Antibody recognition of an acidic surface on CyaY

The site on CyaY, an iron-sulfur cluster assembly protein from Spongiibacteraceae, poses a problem of charge and water. Its strands, loops and helix display many carboxylates, interspersed with arginines and neutral polar groups, and offer little hydrophobic surface. An antibody Fv that covers these groups must compensate for the water they lose.

Target sequence: MNDVEFNDNIDDLFATIEDAVDELDADVDCEISGGVLTLQCPDGSALIFSRQTATRELWLAARSGGFHYVWQNDEWYCARTEQTLADMLTEISREQIGEALQLN

Starting Fv: VH: QVQLVQSGAEVKKPGASVKVSCKASGYTLTDNKINWMRQAPGQGLEWMGWILPEDGETKYADKFQGRVTFTLDTSISTAYMELSRLRSDDTAVYYCARVGVGTYGLLYWGQGTLVTVSS VL: DVVMTQSPLSLPVTLGQPASISCRSSQSLLSGPGNTFLHWYLQKPGQSPQLLIYKVSNRVSGVPDRFSGSGSGTDFTLKISRVEAEDVGVYYCMQQTQEPATFGQGTKLEIK

Here is the predicted structure of the unmutated complex.
Amino acid sequence: MNDVEFNDNIDDLFATIEDAVDELDADVDCEISGGVLTLQCPDGSALIFSRQTATRELWLAARSGGFHYVWQNDEWYCARTEQTLADMLTEISREQIGEALQLN
Amino acid sequence: QVQLVQSGAEVKKPGASVKVSCKASGYTLTDNKINWMRQAPGQGLEWMGWILPEDGETKYADKFQGRVTFTLDTSISTAYMELSRLRSDDTAVYYCARVGVGTYGLLYWGQGTLVTVSS
Amino acid sequence: DVVMTQSPLSLPVTLGQPASISCRSSQSLLSGPGNTFLHWYLQKPGQSPQLLIYKVSNRVSGVPDRFSGSGSGTDFTLKISRVEAEDVGVYYCMQQTQEPATFGQGTKLEIK
Repeated sequence: MNDVEFNDNIDDLFATIEDAVDELDADVDCEISGGVLTLQCPDGSALIFSRQTATRELWLAARSGGFHYVWQNDEWYCARTEQTLADMLTEISREQIGEALQLN
Repeated sequence: QVQLVQSGAEVKKPGASVKVSCKASGYTLTDNKINWMRQAPGQGLEWMGWILPEDGETKYADKFQGRVTFTLDTSISTAYMELSRLRSDDTAVYYCARVGVGTYGLLYWGQGTLVTVSS
Repeated sequence: DVVMTQSPLSLPVTLGQPASISCRSSQSLLSGPGNTFLHWYLQKPGQSPQLLIYKVSNRVSGVPDRFSGSGSGTDFTLKISRVEAEDVGVYYCMQQTQEPATFGQGTKLEIK
């Protein structure tokens, strides 16, 4: 995967997250700036998605910890948890937002 | 095509060590955990643990803690399991396996390595 | 550790008849987002295990639709609607919701 493909996949992901946030009942503010997407959650916590172009990774910072995703098999995949971003985000968003943020 | 190819069968005496290799192809070894299982003759599957290639972190099942070591050689896309102070009840087929992205279960398995421990 | 208990442990079946295998966990396998990492494997004689069903009910590509999985919480079932000769082997359930990952004892399916 080259940098152009990586950045296109990240841009698609960020657009998907924005659309998913718009579908929530909860009051979540979404901001994209400088390659970072930030969700301000109702409890005062944040979910922060950072593109890492040098390593072609997506990083997620959540209350429960930091997670690193690579594009593998048409999914964002975390080797540590052996789960996709879509599945982990469902769990994390229930904890920090109170409802599932579903990307698929 | 993802493949895991293991080293051949071994015969060992009690008290010895064995090192089983698992060579990965069709993907980048460092992108996924490698899990290790074993199966004693006529018995079920037993999870031994995993190694995370990202930073070399390992998890060992309590039963094997202190006797098993997982290592990697990323230059030849190979994972290793070493079991020390072998006993007769360590006789088993040892498997490496990898989770499938999108399927979550252990989709890719090595062919197995029979380790026989006998005096 | 989560103990996985299968029944029956031996399952003789007539060709073309249905088969059903139960798997029960000592703790709920439901994760926070509602995902359940309960998987089914078939180990044919002389072979490595092969993944059949992932996340309770999803068939791996190439697995015939006569195989189906169901269940929730602590109770799970693998069904084969019409047993064929190629289905012979040992079936394992496995949970990955909690570490350590654990397997059931296995159910040996044989043709009568």

All structures and binding changes described here are computational predictions, not observations. Numbering runs sequentially along each chain, without an antibody numbering scheme. Binder residues are labelled heavy or light, and all others belong to the target. Each trial is compared with the parent sequence, the best design so far, and only improvements are carried forward.

1. The interface after light P33D and light F37Y is predicted to be far less stable. In the parent sequence, the CDR-L1 proline rests against helix residue E91, while the phenylalanine grazes Q83. The variant yields no reliable pose, and this trial cannot separate the two effects.

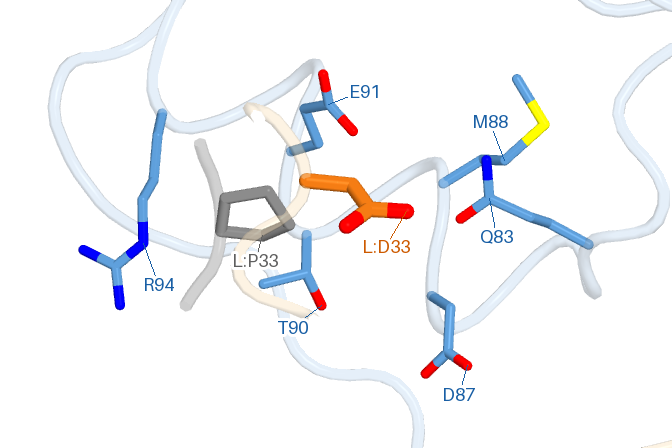
Light P33D overlaid on the earlier pose near D87, E91 and R94, with the old side chain gray, the new one orange and target residues blue. Throughout, dashed lines are the polar contacts of just the one model drawn; the text counts only contacts that most of the models share.

2. For light P33D alone, we would expect much weaker binding than the parent sequence's. Again no dependable pose emerges, so the aspartate suffices for the loss in this background. It may be repelled by D87 and E91, or the loop may miss proline's rigidity.

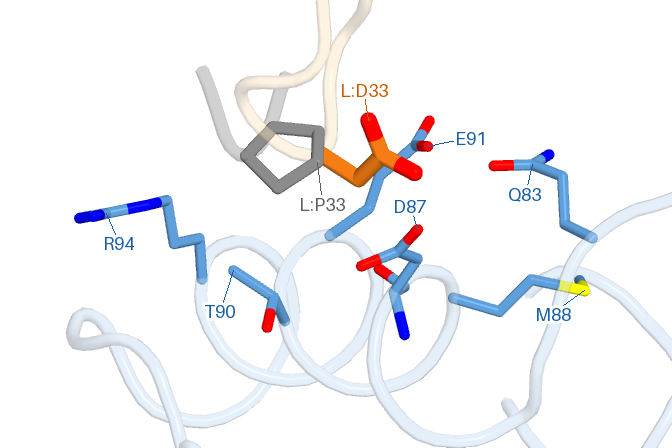
Light P33D overlaid on the earlier pose, beside Q83, D87 and E91.

3. For heavy K33R, the model expects binding to hold. Both CDR-H1 side chains hydrogen-bond to the R80 backbone and lie against E82. Arginine adds a salt bridge to E82, and heavy N35 and heavy Y104 gain hydrogen bonds, but packing against R80 is lost. These changes apparently cancel, and lysine stays.

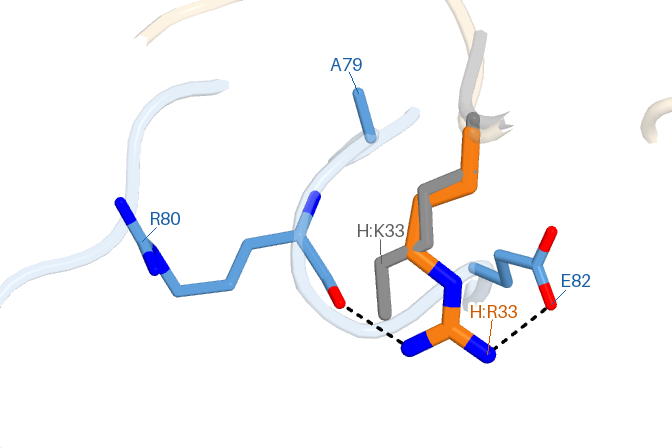
Heavy K33R beside A79, R80 and E82.

4. The modelled interface after heavy N32D and light P33L is far less stable. The original residues hydrogen-bond to Q72 and touch E91, respectively, but the variant cannot be placed with confidence. Either the added negative charge or the loss of proline could be responsible.

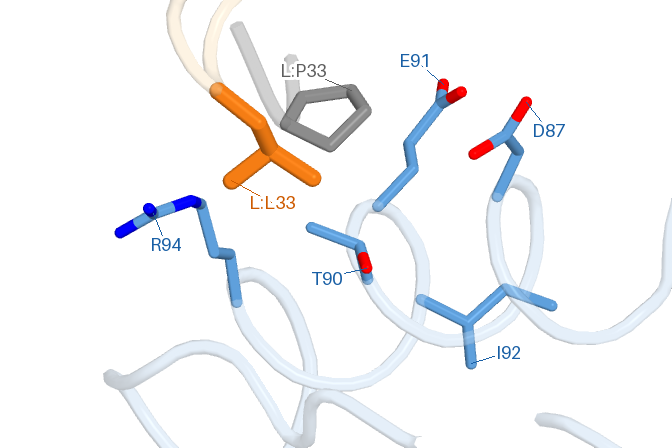
Light P33L overlaid on the earlier pose, near T90, E91 and R94.

5. For the heavy Y104K variant, we would expect stronger binding than the parent sequence's. The CDR-H3 tyrosine packs against Q83 and D87 and hydrogen-bonds to T84 and D87. Lysine instead lies along E82 and Q83 and bonds to the T81 backbone, where its charge probably suits the acidic surroundings. Elsewhere, heavy N35 bonds to E82, light N35 bonds to the D87 backbone, and light P33 reaches R94. The substitution is kept.

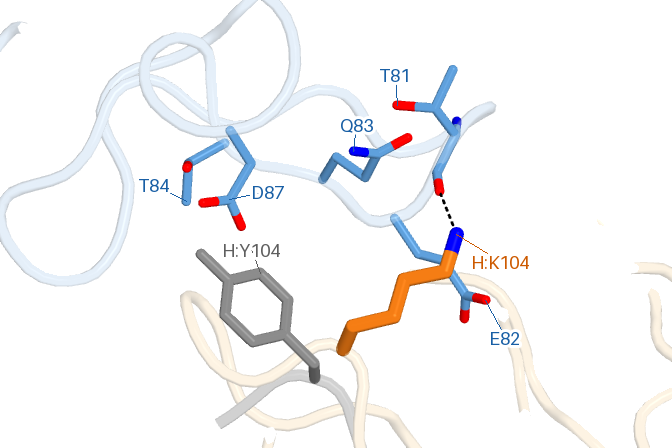
Heavy Y104K among T81, E82, Q83, T84 and D87.

6. For heavy L106F with light P33D, the model expects binding to rise. Neither side chain at heavy 106 makes lasting contact with the target. Light 33 leaves E91 and R94 to hydrogen-bond with Q83 and lie against D87, despite the nearby negative charges of D87 and E91. Light G32 and light N35 gain hydrogen bonds, while the heavy chain loses those to H68, Y77 and E82. The aspartate that was harmful earlier may be accommodated by heavy K104, heavy F106 or both. Both substitutions are kept, though neither can be credited alone.

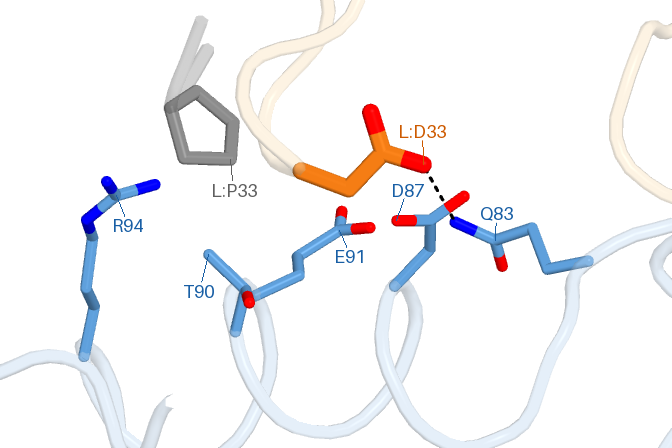
Light P33D near Q83, D87 and E91, with the old binder overlaid on the new pose.

7. After heavy L52F and light N35R, the computed interface is much less stable. The CDR-H2 leucine fits against A79 and R80, and the CDR-L1 asparagine hydrogen-bonds to D87. Either larger replacement might crowd its site, but there is no trustworthy pose to confirm this.

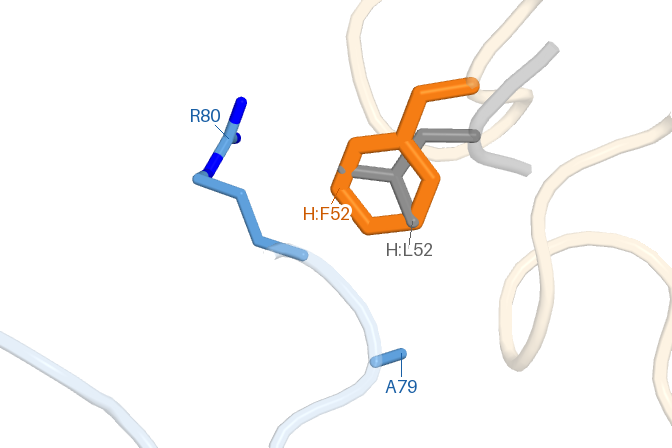
Heavy L52F beside A79 and R80.

8. For the light Q96K variant, we would expect much stronger binding than the parent sequence's. The CDR-L3 glutamine only brushes E82, whereas lysine forms a salt bridge with it. Heavy E54 regains its hydrogen bond to H68, and heavy V99 loses contact with E82. Giving this carboxylate a direct countercharge probably explains the gain, and the lysine is kept.

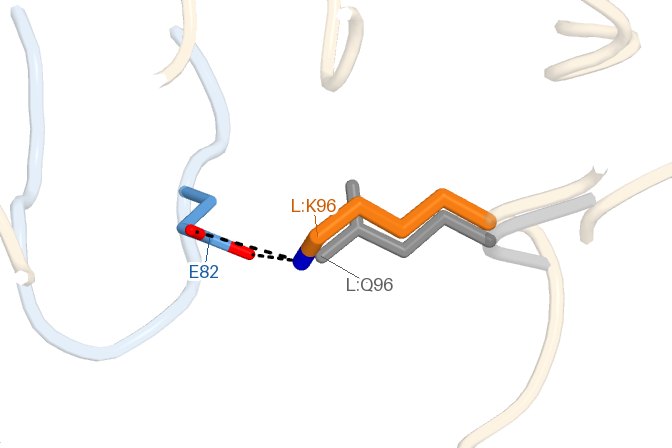
Light Q96K beside E82.

9. For heavy T30I, the model expects binding to hold. Threonine and isoleucine both merely skim A79, so this peripheral position seems to offer a hydrophobic group little to bury against. Threonine stays.

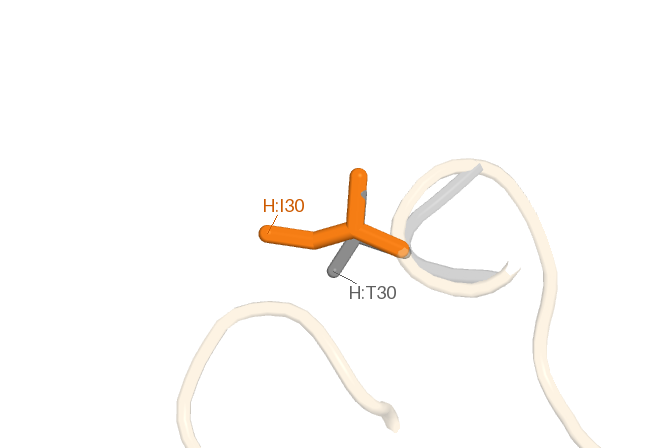
Heavy T30I, with no target residue close enough to be drawn.

10. The interface after heavy N32S and heavy L52D is predicted to be far less stable. No convincing pose is found. Serine may be too short to keep asparagine's hydrogen bond to Q72. Aspartate replaces the nonpolar surface facing A79 and R80 and adds charge to an already acidic loop. Their separate costs are unknown.

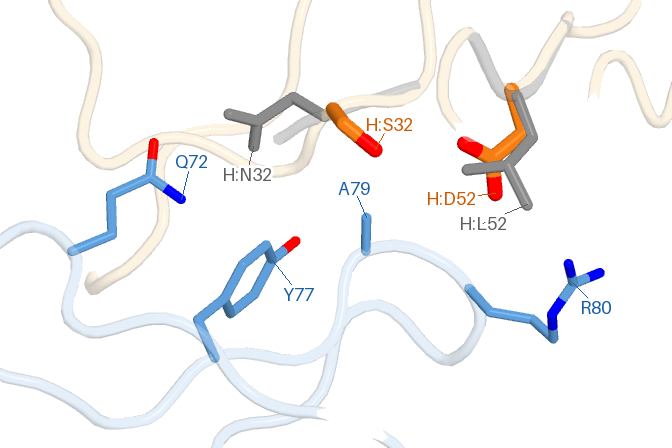
Heavy N32S and heavy L52D overlaid on the earlier pose, near Q72, Y77, A79 and R80.

11. For the heavy K104Y reversion, we would expect weaker binding than the parent sequence's. Tyrosine gives up lysine's contact with E82, rests against Q83 and restores hydrogen bonds to T84 and D87. As in trial 5, positive charge here appears to be worth more than those bonds.

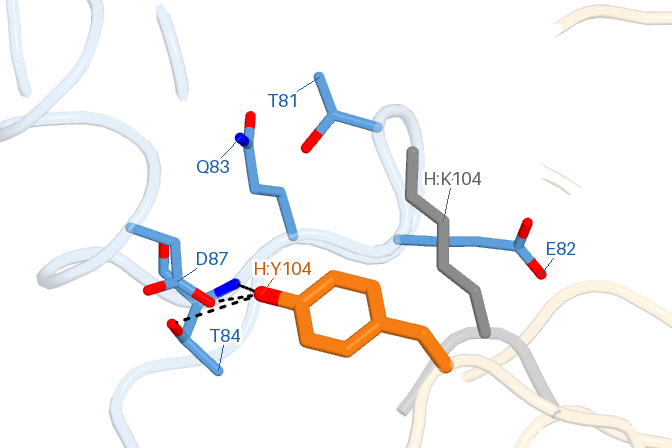
Heavy K104Y among E82, Q83, T84 and D87.

12. For heavy V101W, the model expects binding to fall. The CDR-H3 valine nestles against Q72, N73, E75 and Y77. Tryptophan keeps these neighbours and adds T84, but heavy N32 loses its hydrogen bond to Q72 and heavy E54 its salt bridge to R80. The bulky ring may push adjacent loops out of position.

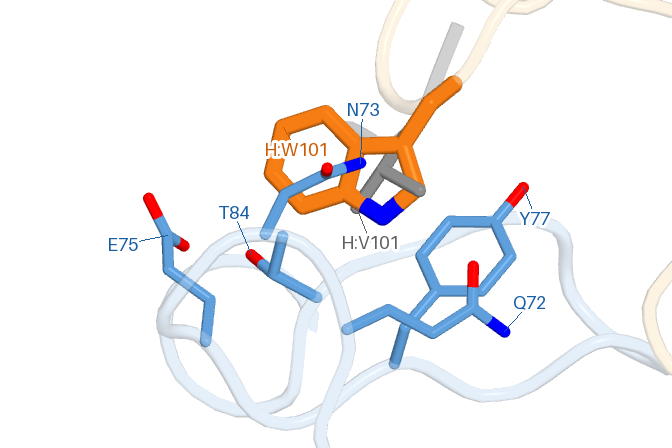
Heavy V101W among Q72, N73, E75, Y77 and T84.

13. The modelled interface after heavy G102N is less stable. The CDR-H3 glycine lies just within reach of Y77, T84 and D87. Asparagine hydrogen-bonds to E75 and packs against it and T84, but heavy V101 loses contact with E75 and heavy E54 its bridge to R80. The new contacts seem to displace more valuable ones.

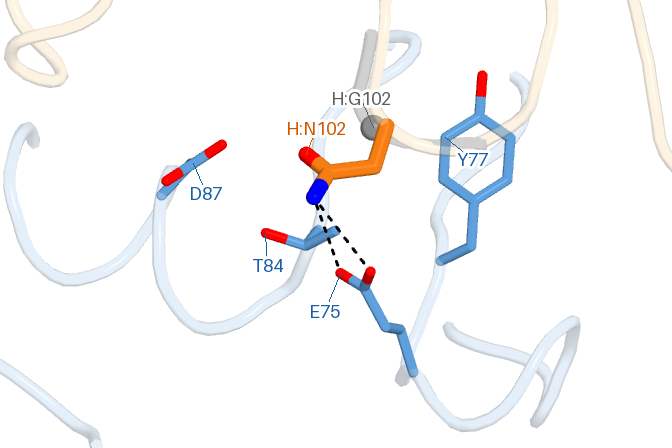
Heavy G102N near E75, Y77, T84 and D87.

14. For heavy E57D with light N35T, we would expect weaker binding than the parent sequence's. The shorter CDR-H2 acid still pairs with R80, but heavy E54 no longer does. Threonine also fails to maintain asparagine's hydrogen bond to D87. Either loss could account for the result.

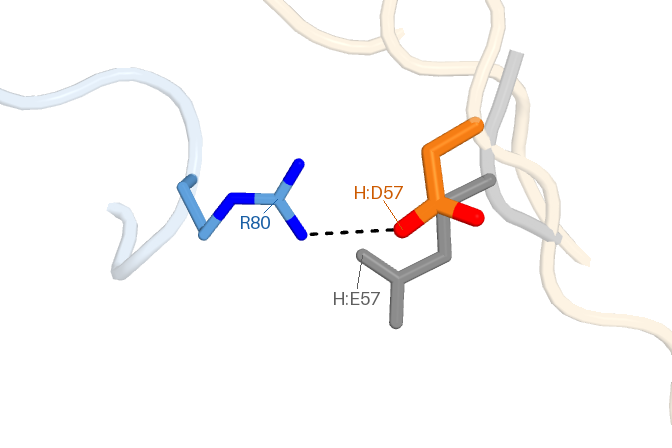
Heavy E57D beside R80.

15. For light D33G, the model expects binding to fall. Glycine removes a charge close to D87 and E91 and bonds to E91 through its backbone. However, the hydrogen bond to Q83 disappears, as does that between light N35 and D87. In this background, the polar network apparently outweighs the repulsion.

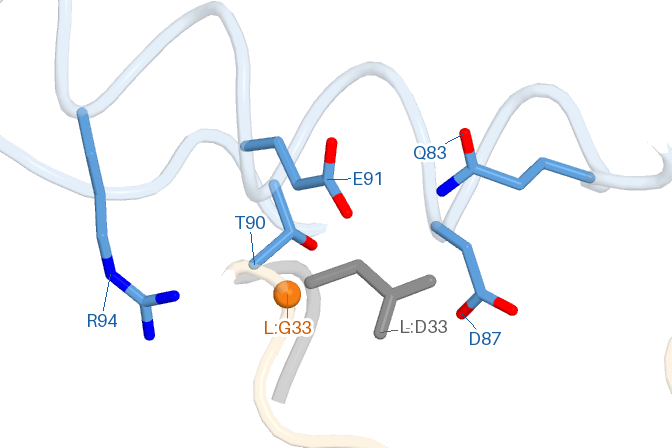
Light D33G near Q83, D87 and E91.

The best design is that of trial 8, which carries heavy Y104K, heavy L106F, light P33D and light Q96K. It has a confidently modelled interface and is predicted to bind far better than the starting Fv.

Final Fv: VH: QVQLVQSGAEVKKPGASVKVSCKASGYTLTDNKINWMRQAPGQGLEWMGWILPEDGETKYADKFQGRVTFTLDTSISTAYMELSRLRSDDTAVYYCARVGVGTKGFLYWGQGTLVTVSS VL: DVVMTQSPLSLPVTLGQPASISCRSSQSLLSGDGNTFLHWYLQKPGQSPQLLIYKVSNRVSGVPDRFSGSGSGTDFTLKISRVEAEDVGVYYCMQKTQEPATFGQGTKLEIK

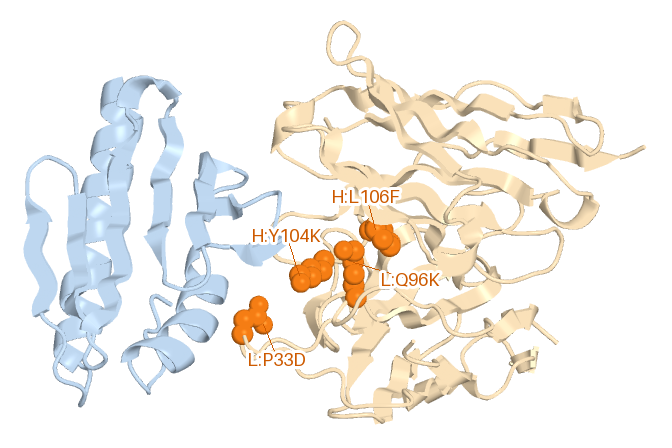
The final complex, with the target pale blue, the binder pale orange and side chains that differ from the start as orange spheres.

The predictions favor matching this target's charges locally. Around E82 they prefer lysines at light 96 and heavy 104, with either lysine or arginine at heavy 33. R80 takes the opposite treatment, pairing with heavy E54, heavy D55 and heavy E57 while heavy L52 packs alongside. The strand surface is met by a hydrogen bond from heavy N32 to Q72 and a compact valine at heavy 101. Light D33 and light N35 supply hydrogen bonds to Q83 and D87, although the aspartate is favored only in designs that also carry heavy K104 and heavy F106. The predictions discourage added bulk at heavy 101 and heavy 102 and, on evidence from paired substitutions only, changes at heavy 32, heavy 52, heavy 57 and light 35. They give little reward to extra contacts that disturb existing polar pairs.